# Mutations at the interface of a nanobody and NusB

The target was the bacterial transcription antitermination protein NusB.

Target sequence: MGSRRKSRELALQALYQVDLTGDLAEKALYDLKHRNPEDPEMVEFSGVLVNAVITNLDSIDRVIIKAAQNWTMDRMALIDRNIIRLGVAQLQHLEEQVPPKVAIDESIELAKKFGDEESGRFINGVLDKIFKDMEKKER

Starting nanobody, numbered sequentially: QLQLVESGGGLVQAGGSLRLSCTASGSTYSMGWFRQGPGKEREFVAVILVTTGITYYVDSVKGRFTISRDNAKNTLYLQMNSLKSEDTAVYYCAASDRSNGLKEYWGKGTRVTVSS

Computed backbone of the complex, before any changes:
């Protein structure tokens, strides 16, 4: 049985590979579906995650740049920026499917598994800032 | 804003050939062809990876379709030989952005109809 945590790991791997190699994101989605035929629920949620990032990429990146003052997207490690994109997609575009605390906590788990020593602190700081800004606008 | 314009679609008899073209208005990173048949989801057909130049094809078109790129003209081609009725689809050109590989651009598509 696929877990939502594994779906996030697959989604991150697809986003990272597209970002690194310049492969087309739609091909990466096709490959996700065809490489994991035995776990359709995991594949489905991986696809939802990747699509949320791709469809909202301009908005997501603007939010990240605003929250991470003095940073540009190209200065972030490839893995870190894609973990943050995935986190923002869940916070802002999948809020009915993913509670905000889960989005942030799972992003930190991805950082522990795939990032370096400083990734978790950096990612937590950026996502926490974005979440707090969202709460202010809702007031 | 990068624009992609496809051409070369049309009606062709099974066993025939067509050559699709896609002209980009500026520099592109990776480029590829996708298609959407009647009542089906859009699927990948062929891609050229910019980092390696390696081409990749969906199994159903291997040996029949050839993707190529003319960088001087910013033009992507798909040579389609031995066409079958199941190749009937709207064919889309896609390209990734050079500055952000996750950002993609799509053409409006060109229709290919293969008659038996």
């Amino acid at each position: 049985m696929g877990s939502r945590r594994k779906s996030r790991e697959l989604a991150l791997q697809a986003l990272y590979q597209v970002d690194l190699t310049g492969d087309l994101a739609e091909k990466a989605l096709y490959d996700l579906k065809h490489r994991n035929p035995e776990d359709p629920e995991m594949v489905e949620f991986s696809g939802v995650l990747v699509n949320a990032v791709i469809t909202n990429l301009d908005s997501i990146d603007r939010v990240i740049i605003k929250a991470a003052q003095n940073w540009t997207m190209d200065r972030m490690a490839l893995i870190d920026r894609n973990i943050i994109r995935l986190g923002v997609a869940q916070l802002q575009h999948l809020e009915e499917q993913v509670p905000p605390k889960v989005a942030i906590d799972e992003s930190i788990e991805l950082a522990k598994k795939f990032g370096d020593e400083e990734s978790g602190r950096f990612i937590n700081g950026v996502l926490d800032k974005i979440f707090k800004d969202m709460e202010k606008k809702e007031r | 804003q990068l624009q992609l314009v496809e051409s070369g679609g049309g009606l062709v008899q099974a066993g025939g050939s067509l050559r699709l073209s896609c002209t980009a208005s500026g520099s592109t990173y990776s480029m590829g062809w996708f298609r959407q048949g009647p009542g089906k989801e859009r699927e990948f057909v062929a891609v050229i990876l910019v980092t390696t130049g390696i081409t990749y094809y969906v199994d159903s078109v291997k040996g029949r379709f050839t993707i190529s790129r003319d960088n001087a003209k910013n033009t992507l081609y798909l040579q389609m030989n031995s066409l079958k009725s199941e190749d009937t689809a709207v064919y889309y050109c896609a390209a990734s952005d050079r500055s952000n590989g996750l950002k993609e651009y799509w053409g409006k598509g060109t229709r290919v109809t293969v008659s038996s």

Every structure and binding outcome here was predicted by computation rather than measured.

## E104Q

E104Q in the binder produced far tighter predicted binding than the starting design. The glutamate had rested against target L24 and A25 and hydrogen-bonded to the A25 backbone, but its negative charge lay close to that of target E26. Glutamine kept those contacts without the charge, added a hydrogen bond to the backbone of target D23, and reached target I54.

Less repulsion and a new hydrogen-bond donor probably outweighed the loss of a bond between binder N100 and target D61. This design became the incumbent, the one on which the next mutation was made.

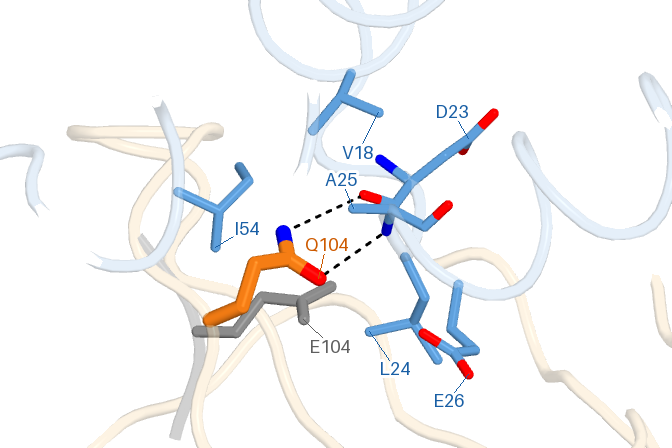
E104Q is shown with target D23, L24, A25, E26 and I54, with the old side chain gray, the new one orange and the target residues blue. Here and below, any dashes link polar atoms that lie close in one sampled model; a bond that most other predictions lack is treated as absent in the text.

## L102W

Predicted affinity fell steeply after L102W, with the incumbent as reference. The leucine had nestled among target V18, D19, I54, L57 and R85, a mostly helical surface with several nonpolar side chains. With tryptophan, the binder could not be placed reliably, so there were no new contacts to interpret. My inference was that the double ring was too big for the space.

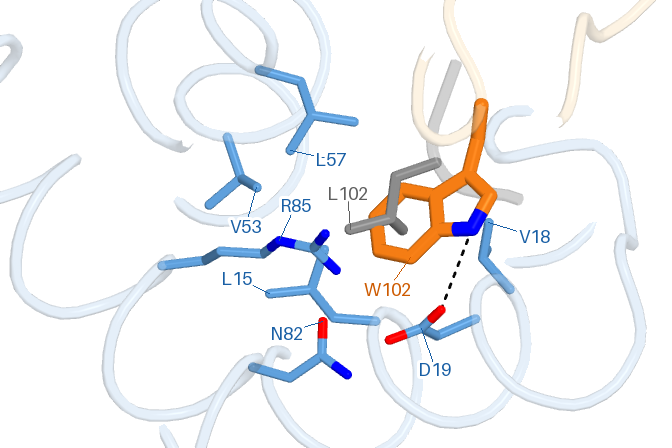
L102W is shown among target L15, V18, D19, L57 and R85.

## S96A

The S96A design, modelled against the target, lost affinity relative to the incumbent. Serine had formed a hydrogen bond to the backbone of G22 in a target loop. Alanine, lacking the hydroxyl, only grazed target G22 and L24, and binder S30 also came away from L24. The hydroxyl seemed to help hold the loop against the binder, and serine stayed.

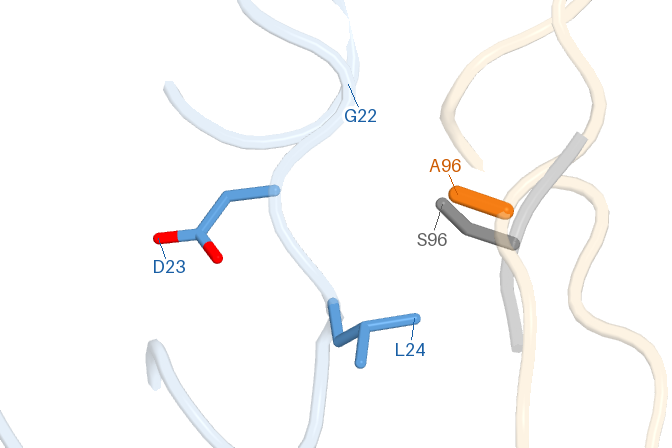
S96A is shown beside target G22, D23 and L24.

## K103L

When the binder took on K103L, its predicted engagement fell far below the incumbent's. Lysine had made a salt bridge with D58 on a target helix. Leucine offered no charge to pair with that aspartate, and the design had no dependable binding geometry. Losing the bridge was a plausible cause, though I could not trace the consequences in detail.

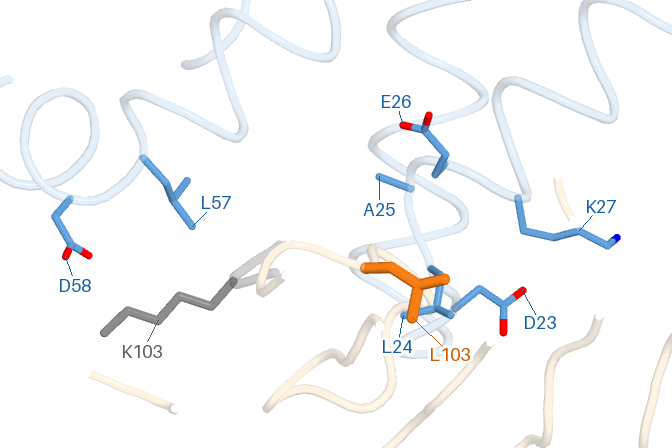
K103L is laid onto the earlier design's pose, with target residues including E26, L57 and D58.

## S96R

As I read the prediction, S96R was a large loss for binding against the incumbent. It replaced the small serine, bonded to the backbone of target G22, with a long, charged side chain, and no trustworthy complex emerged. Arginine had hydrogen-bond donors to spare, but it probably lacked the room to use them so close to the loop.

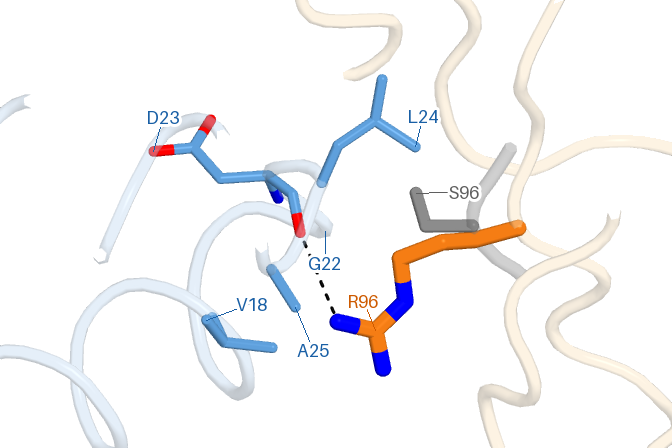
S96R is shown with target V18 and the stretch from G22 to A25.

## Y29R

Compared with the incumbent, Y29R produced tighter predicted binding. In the incumbent, the tyrosine had made no consistent contact with the target. Arginine hydrogen-bonded to the backbone of target L20 and lay against G22, where a helix gave way to the loop. Its flexible length and donor-rich tip likely suited a backbone carbonyl near the helix end. The incumbent became E104Q+Y29R.

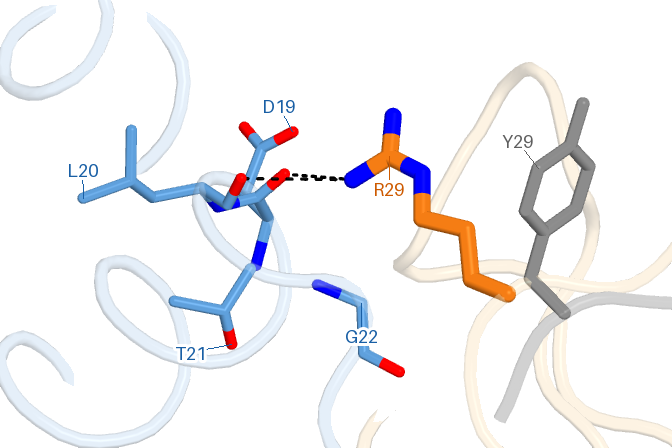
Y29R is shown beside target D19, L20, T21 and G22.

## V47L

Following V47L, computed affinity dropped far below that of the incumbent. Valine had sat against target L24 and K27. Leucine kept both and also touched target D23, while binder E41 gained a salt bridge with target K33. Meanwhile, binder S30 lost its packing against target L24, as did binder S96 against target G22.

That trade did not obviously explain so large a loss. Perhaps the longer side chain disturbed the fit around the loop. Valine was retained.

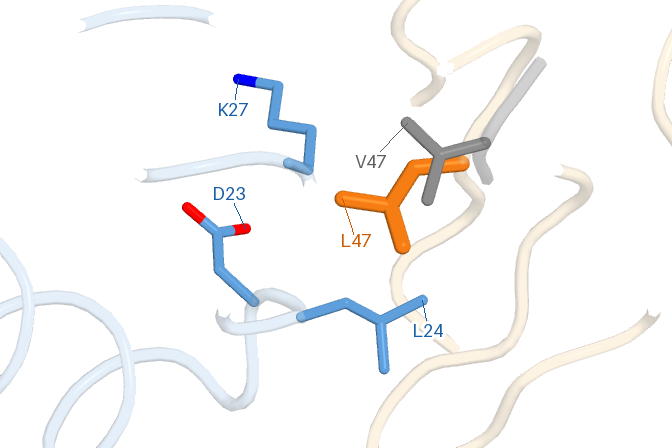
V47L is shown with target D23, L24 and K27.

## S96I

The S96I design showed a large loss in modelled affinity beside the incumbent. Serine had both touched target G22 and bonded to its backbone, whereas the isoleucine design found no convincing placement. A branched hydrocarbon removed the hydroxyl and added bulk at once. Together with alanine and arginine, it suggested that this position needed to be both small and polar.

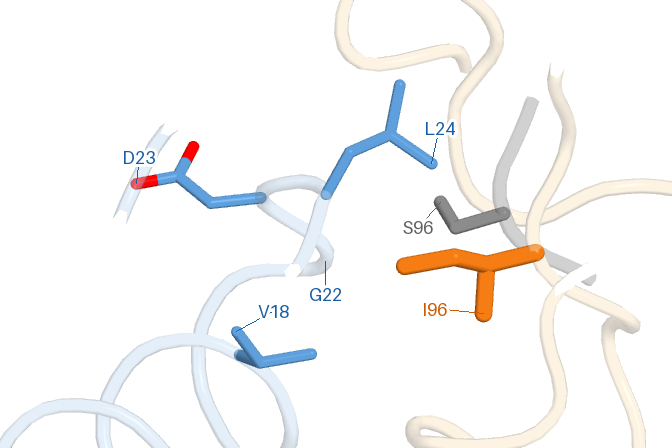
S96I is shown with target V18, G22, D23 and L24.

## L102V

With L102V, engagement of the target was expected to be severely impaired relative to the incumbent. Leucine had spanned target L15, V18, D19, I54, L57 and R85. Valine still met V18, D19 and L57, but fell short of L15, I54 and R85. Being hydrophobic was apparently insufficient: after tryptophan and valine, the patch looked particular about size and shape.

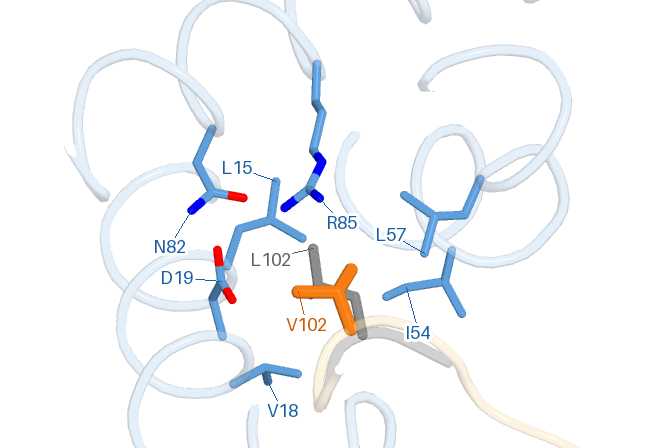
L102V is shown among target L15, V18, D19, I54, L57 and R85.

## G32A

To my eye, the prediction for G32A was a heavy loss for binding compared with the incumbent. Glycine had only brushed target L24, yet with alanine the binder's position on the target became uncertain. So faint a contact could not itself account for the result. Glycine may have mattered for the space it left, with even a methyl group crowding L24 or the neighboring binder residues.

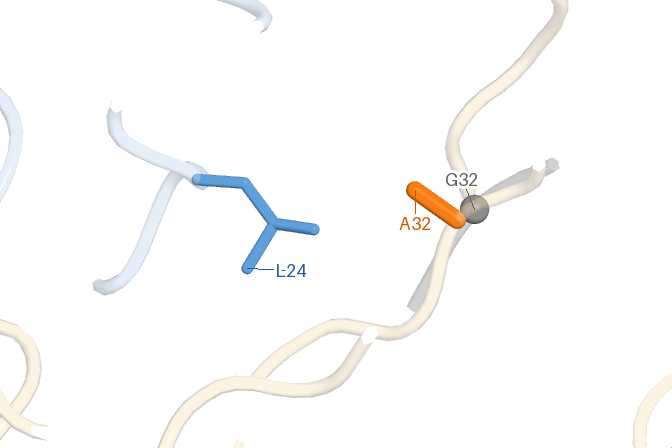
G32A is shown next to target L24.

## Q104I

Q104I produced far looser predicted binding than the incumbent. Isoleucine lay against target A25 and E26, giving up glutamine's hydrogen bonds to the D23 and A25 backbone and its contacts with L24 and I54. Binder R29 and S96 also lost their hold on target G22.

Elsewhere, binder N100 bonded to target D61 and binder K103 settled against target D58. Those gains apparently could not replace a polar grip on the loop.

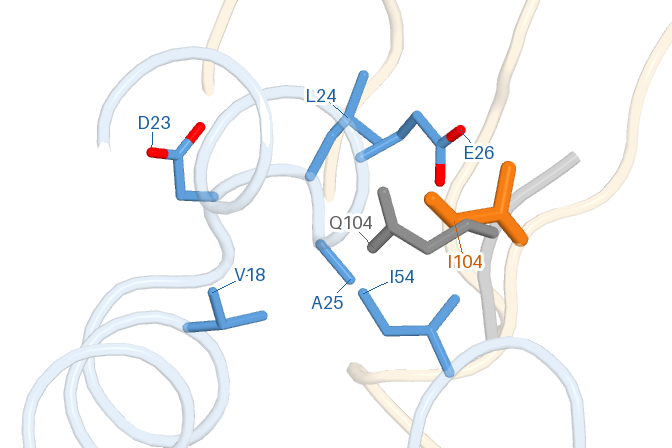
Q104I is shown with target D23, L24, A25, E26 and I54.

## V47W

Modelled affinity decreased sharply from the incumbent's after V47W. Tryptophan kept valine's contact with target L24, lost K27, and hydrogen-bonded to the G22 backbone, while the binder shifted on the target. Binder S30, F44 and Y56 picked up contacts with target G22, L24 and D23, respectively.

However, S30 left L24, and target E26 lost both its contact with binder F34 and its salt bridge with binder R42. As with leucine, extra bulk at binder position 47 seemed to gain local contacts at the expense of the wider fit.

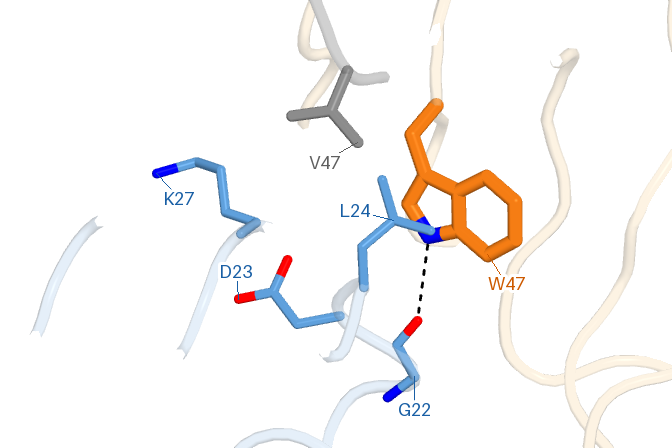
V47W is shown with target G22, D23, L24 and K27.

## Q104E

The Q104E design, which restored the starting residue, gave a large predicted loss in affinity against the incumbent. Glutamate still touched target L24 and A25 and bonded to the A25 backbone, but the D23 backbone bond and the I54 contact disappeared. Binder S30 and S96 also lost packing against the loop. The two side chains were nearly the same shape, which pointed to chemistry: the carboxylate could not donate a hydrogen bond as the amide did.

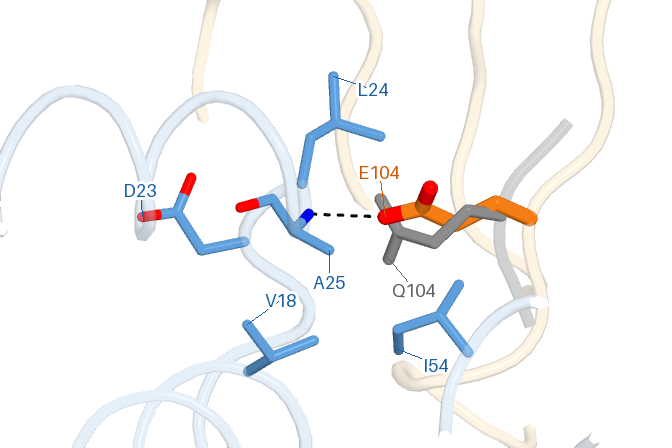
Q104E is shown with target V18, D23, L24, A25 and I54.

## S96A with R29 present

When the E104Q+Y29R incumbent took on S96A, its engagement was predicted to weaken. Alanine lost the hydrogen bond to target G22 and merely skimmed G22, D23 and L24. Binder S30 again parted from target L24, and binder Q104 from target I54. Having arginine at binder position 29, against the same loop, did not seem to make the hydroxyl dispensable.

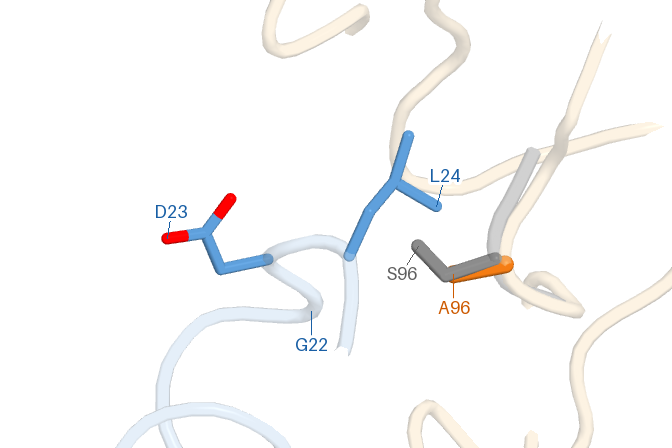
S96A is shown alongside target G22, D23 and L24.

## K103F

I read K103F as a major predicted loss for binding relative to the incumbent. Phenylalanine could not reproduce lysine's salt bridge with target D58, and the modelled complex was too uncertain to interpret. An aliphatic and an aromatic replacement had now fared similarly, consistent with a need for positive charge opposite that aspartate.

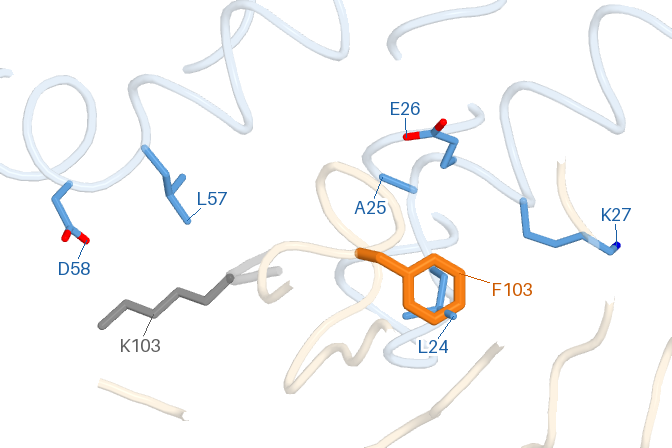
K103F is laid onto the earlier design's pose, with target residues including A25, L57 and D58.

## L49R

L49R, set against the incumbent, produced tighter computed binding. Leucine had scarcely reached target D23, whereas arginine formed a salt bridge with it. Giving that acidic loop residue an oppositely charged partner probably explained the gain, even though binder L102 lost touch with target L15. The incumbent became E104Q+Y29R+L49R.

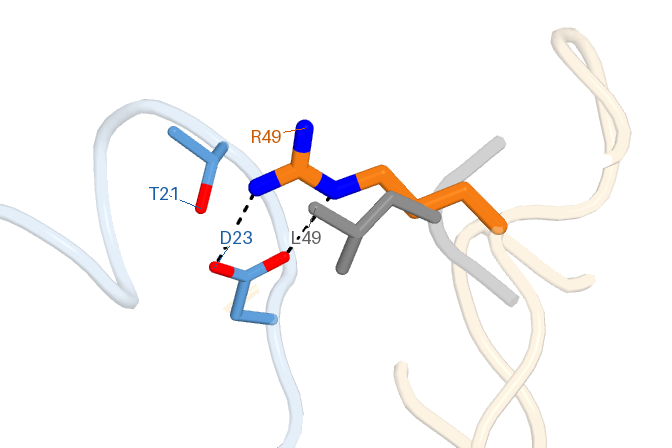
L49R is shown beside target T21 and D23.

## L102V with R49 present

Predicted affinity decreased when L102V was made in the new incumbent. Leucine had contacted target V18, D19, I54, L57 and R85, and valine retained only D19 and L57. The penalty was milder than before, a difference the contacts did not explain, but the shorter side chain again seemed to underfill the patch. Leucine stayed.

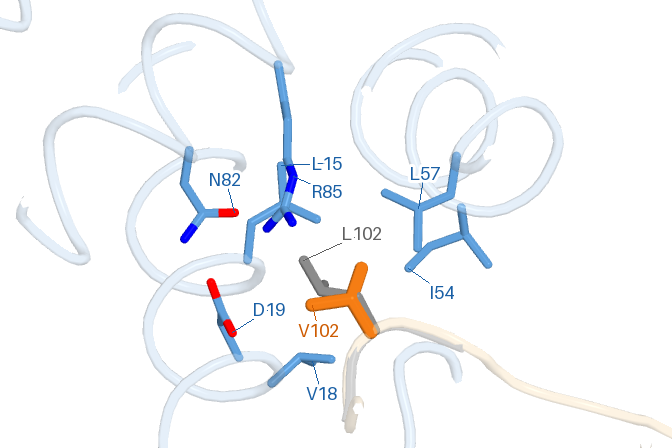
L102V is shown with target V18, D19, I54, L57 and R85.

## E104Q+Y29R+L49R

The best design overall was E104Q+Y29R+L49R, with a confidently modelled interface and far stronger predicted binding than the start.

Its sequence: QLQLVESGGGLVQAGGSLRLSCTASGSTRSMGWFRQGPGKEREFVAVIRVTTGITYYVDSVKGRFTISRDNAKNTLYLQMNSLKSEDTAVYYCAASDRSNGLKQYWGKGTRVTVSS

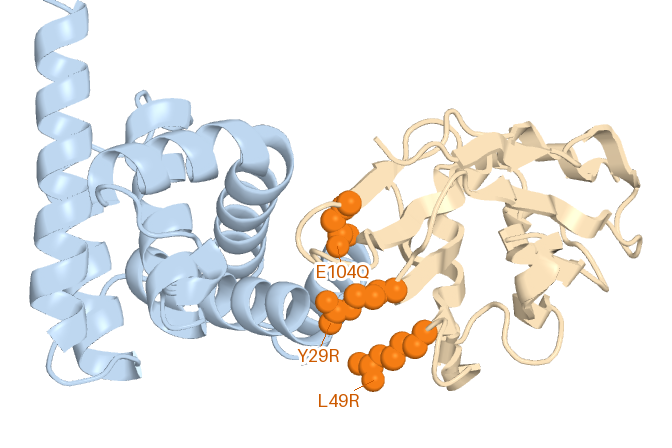
The whole final complex is shown with the target pale blue, the binder pale orange and the side chains of E104Q+Y29R+L49R as orange spheres.

So what did NusB want from a binder? The predictions favored polar partners in and around its G22 to L24 loop. Binder Q104 supplied a neutral amide for the target backbone at D23 and A25, and binder S96 and S30 bonded to the backbone at G22. Binder R29 reached the backbone of target L20 and T21, while binder R49 paired with target D23. Lysine was also favored at binder position 103, although its earlier bridge to target D58 was not among the final model's contacts.

For packing, the predictions favored leucine at binder position 102, against target V18, I54 and L57, with compact valine at 47 and glycine at 32 beside target L24. Binder F34, F44, Y56, V58 and W106 collectively covered target L24, E26, K27 and Y30, and binder R42 bridged to E26, but these positions were never varied.

The changes to avoid in the binder, by these predictions, were added bulk at 32, 47 or 96, loss of the hydroxyl at 96, a shorter or much larger side chain at 102, hydrophobic replacements at 103 or 104, and a negative charge at 104.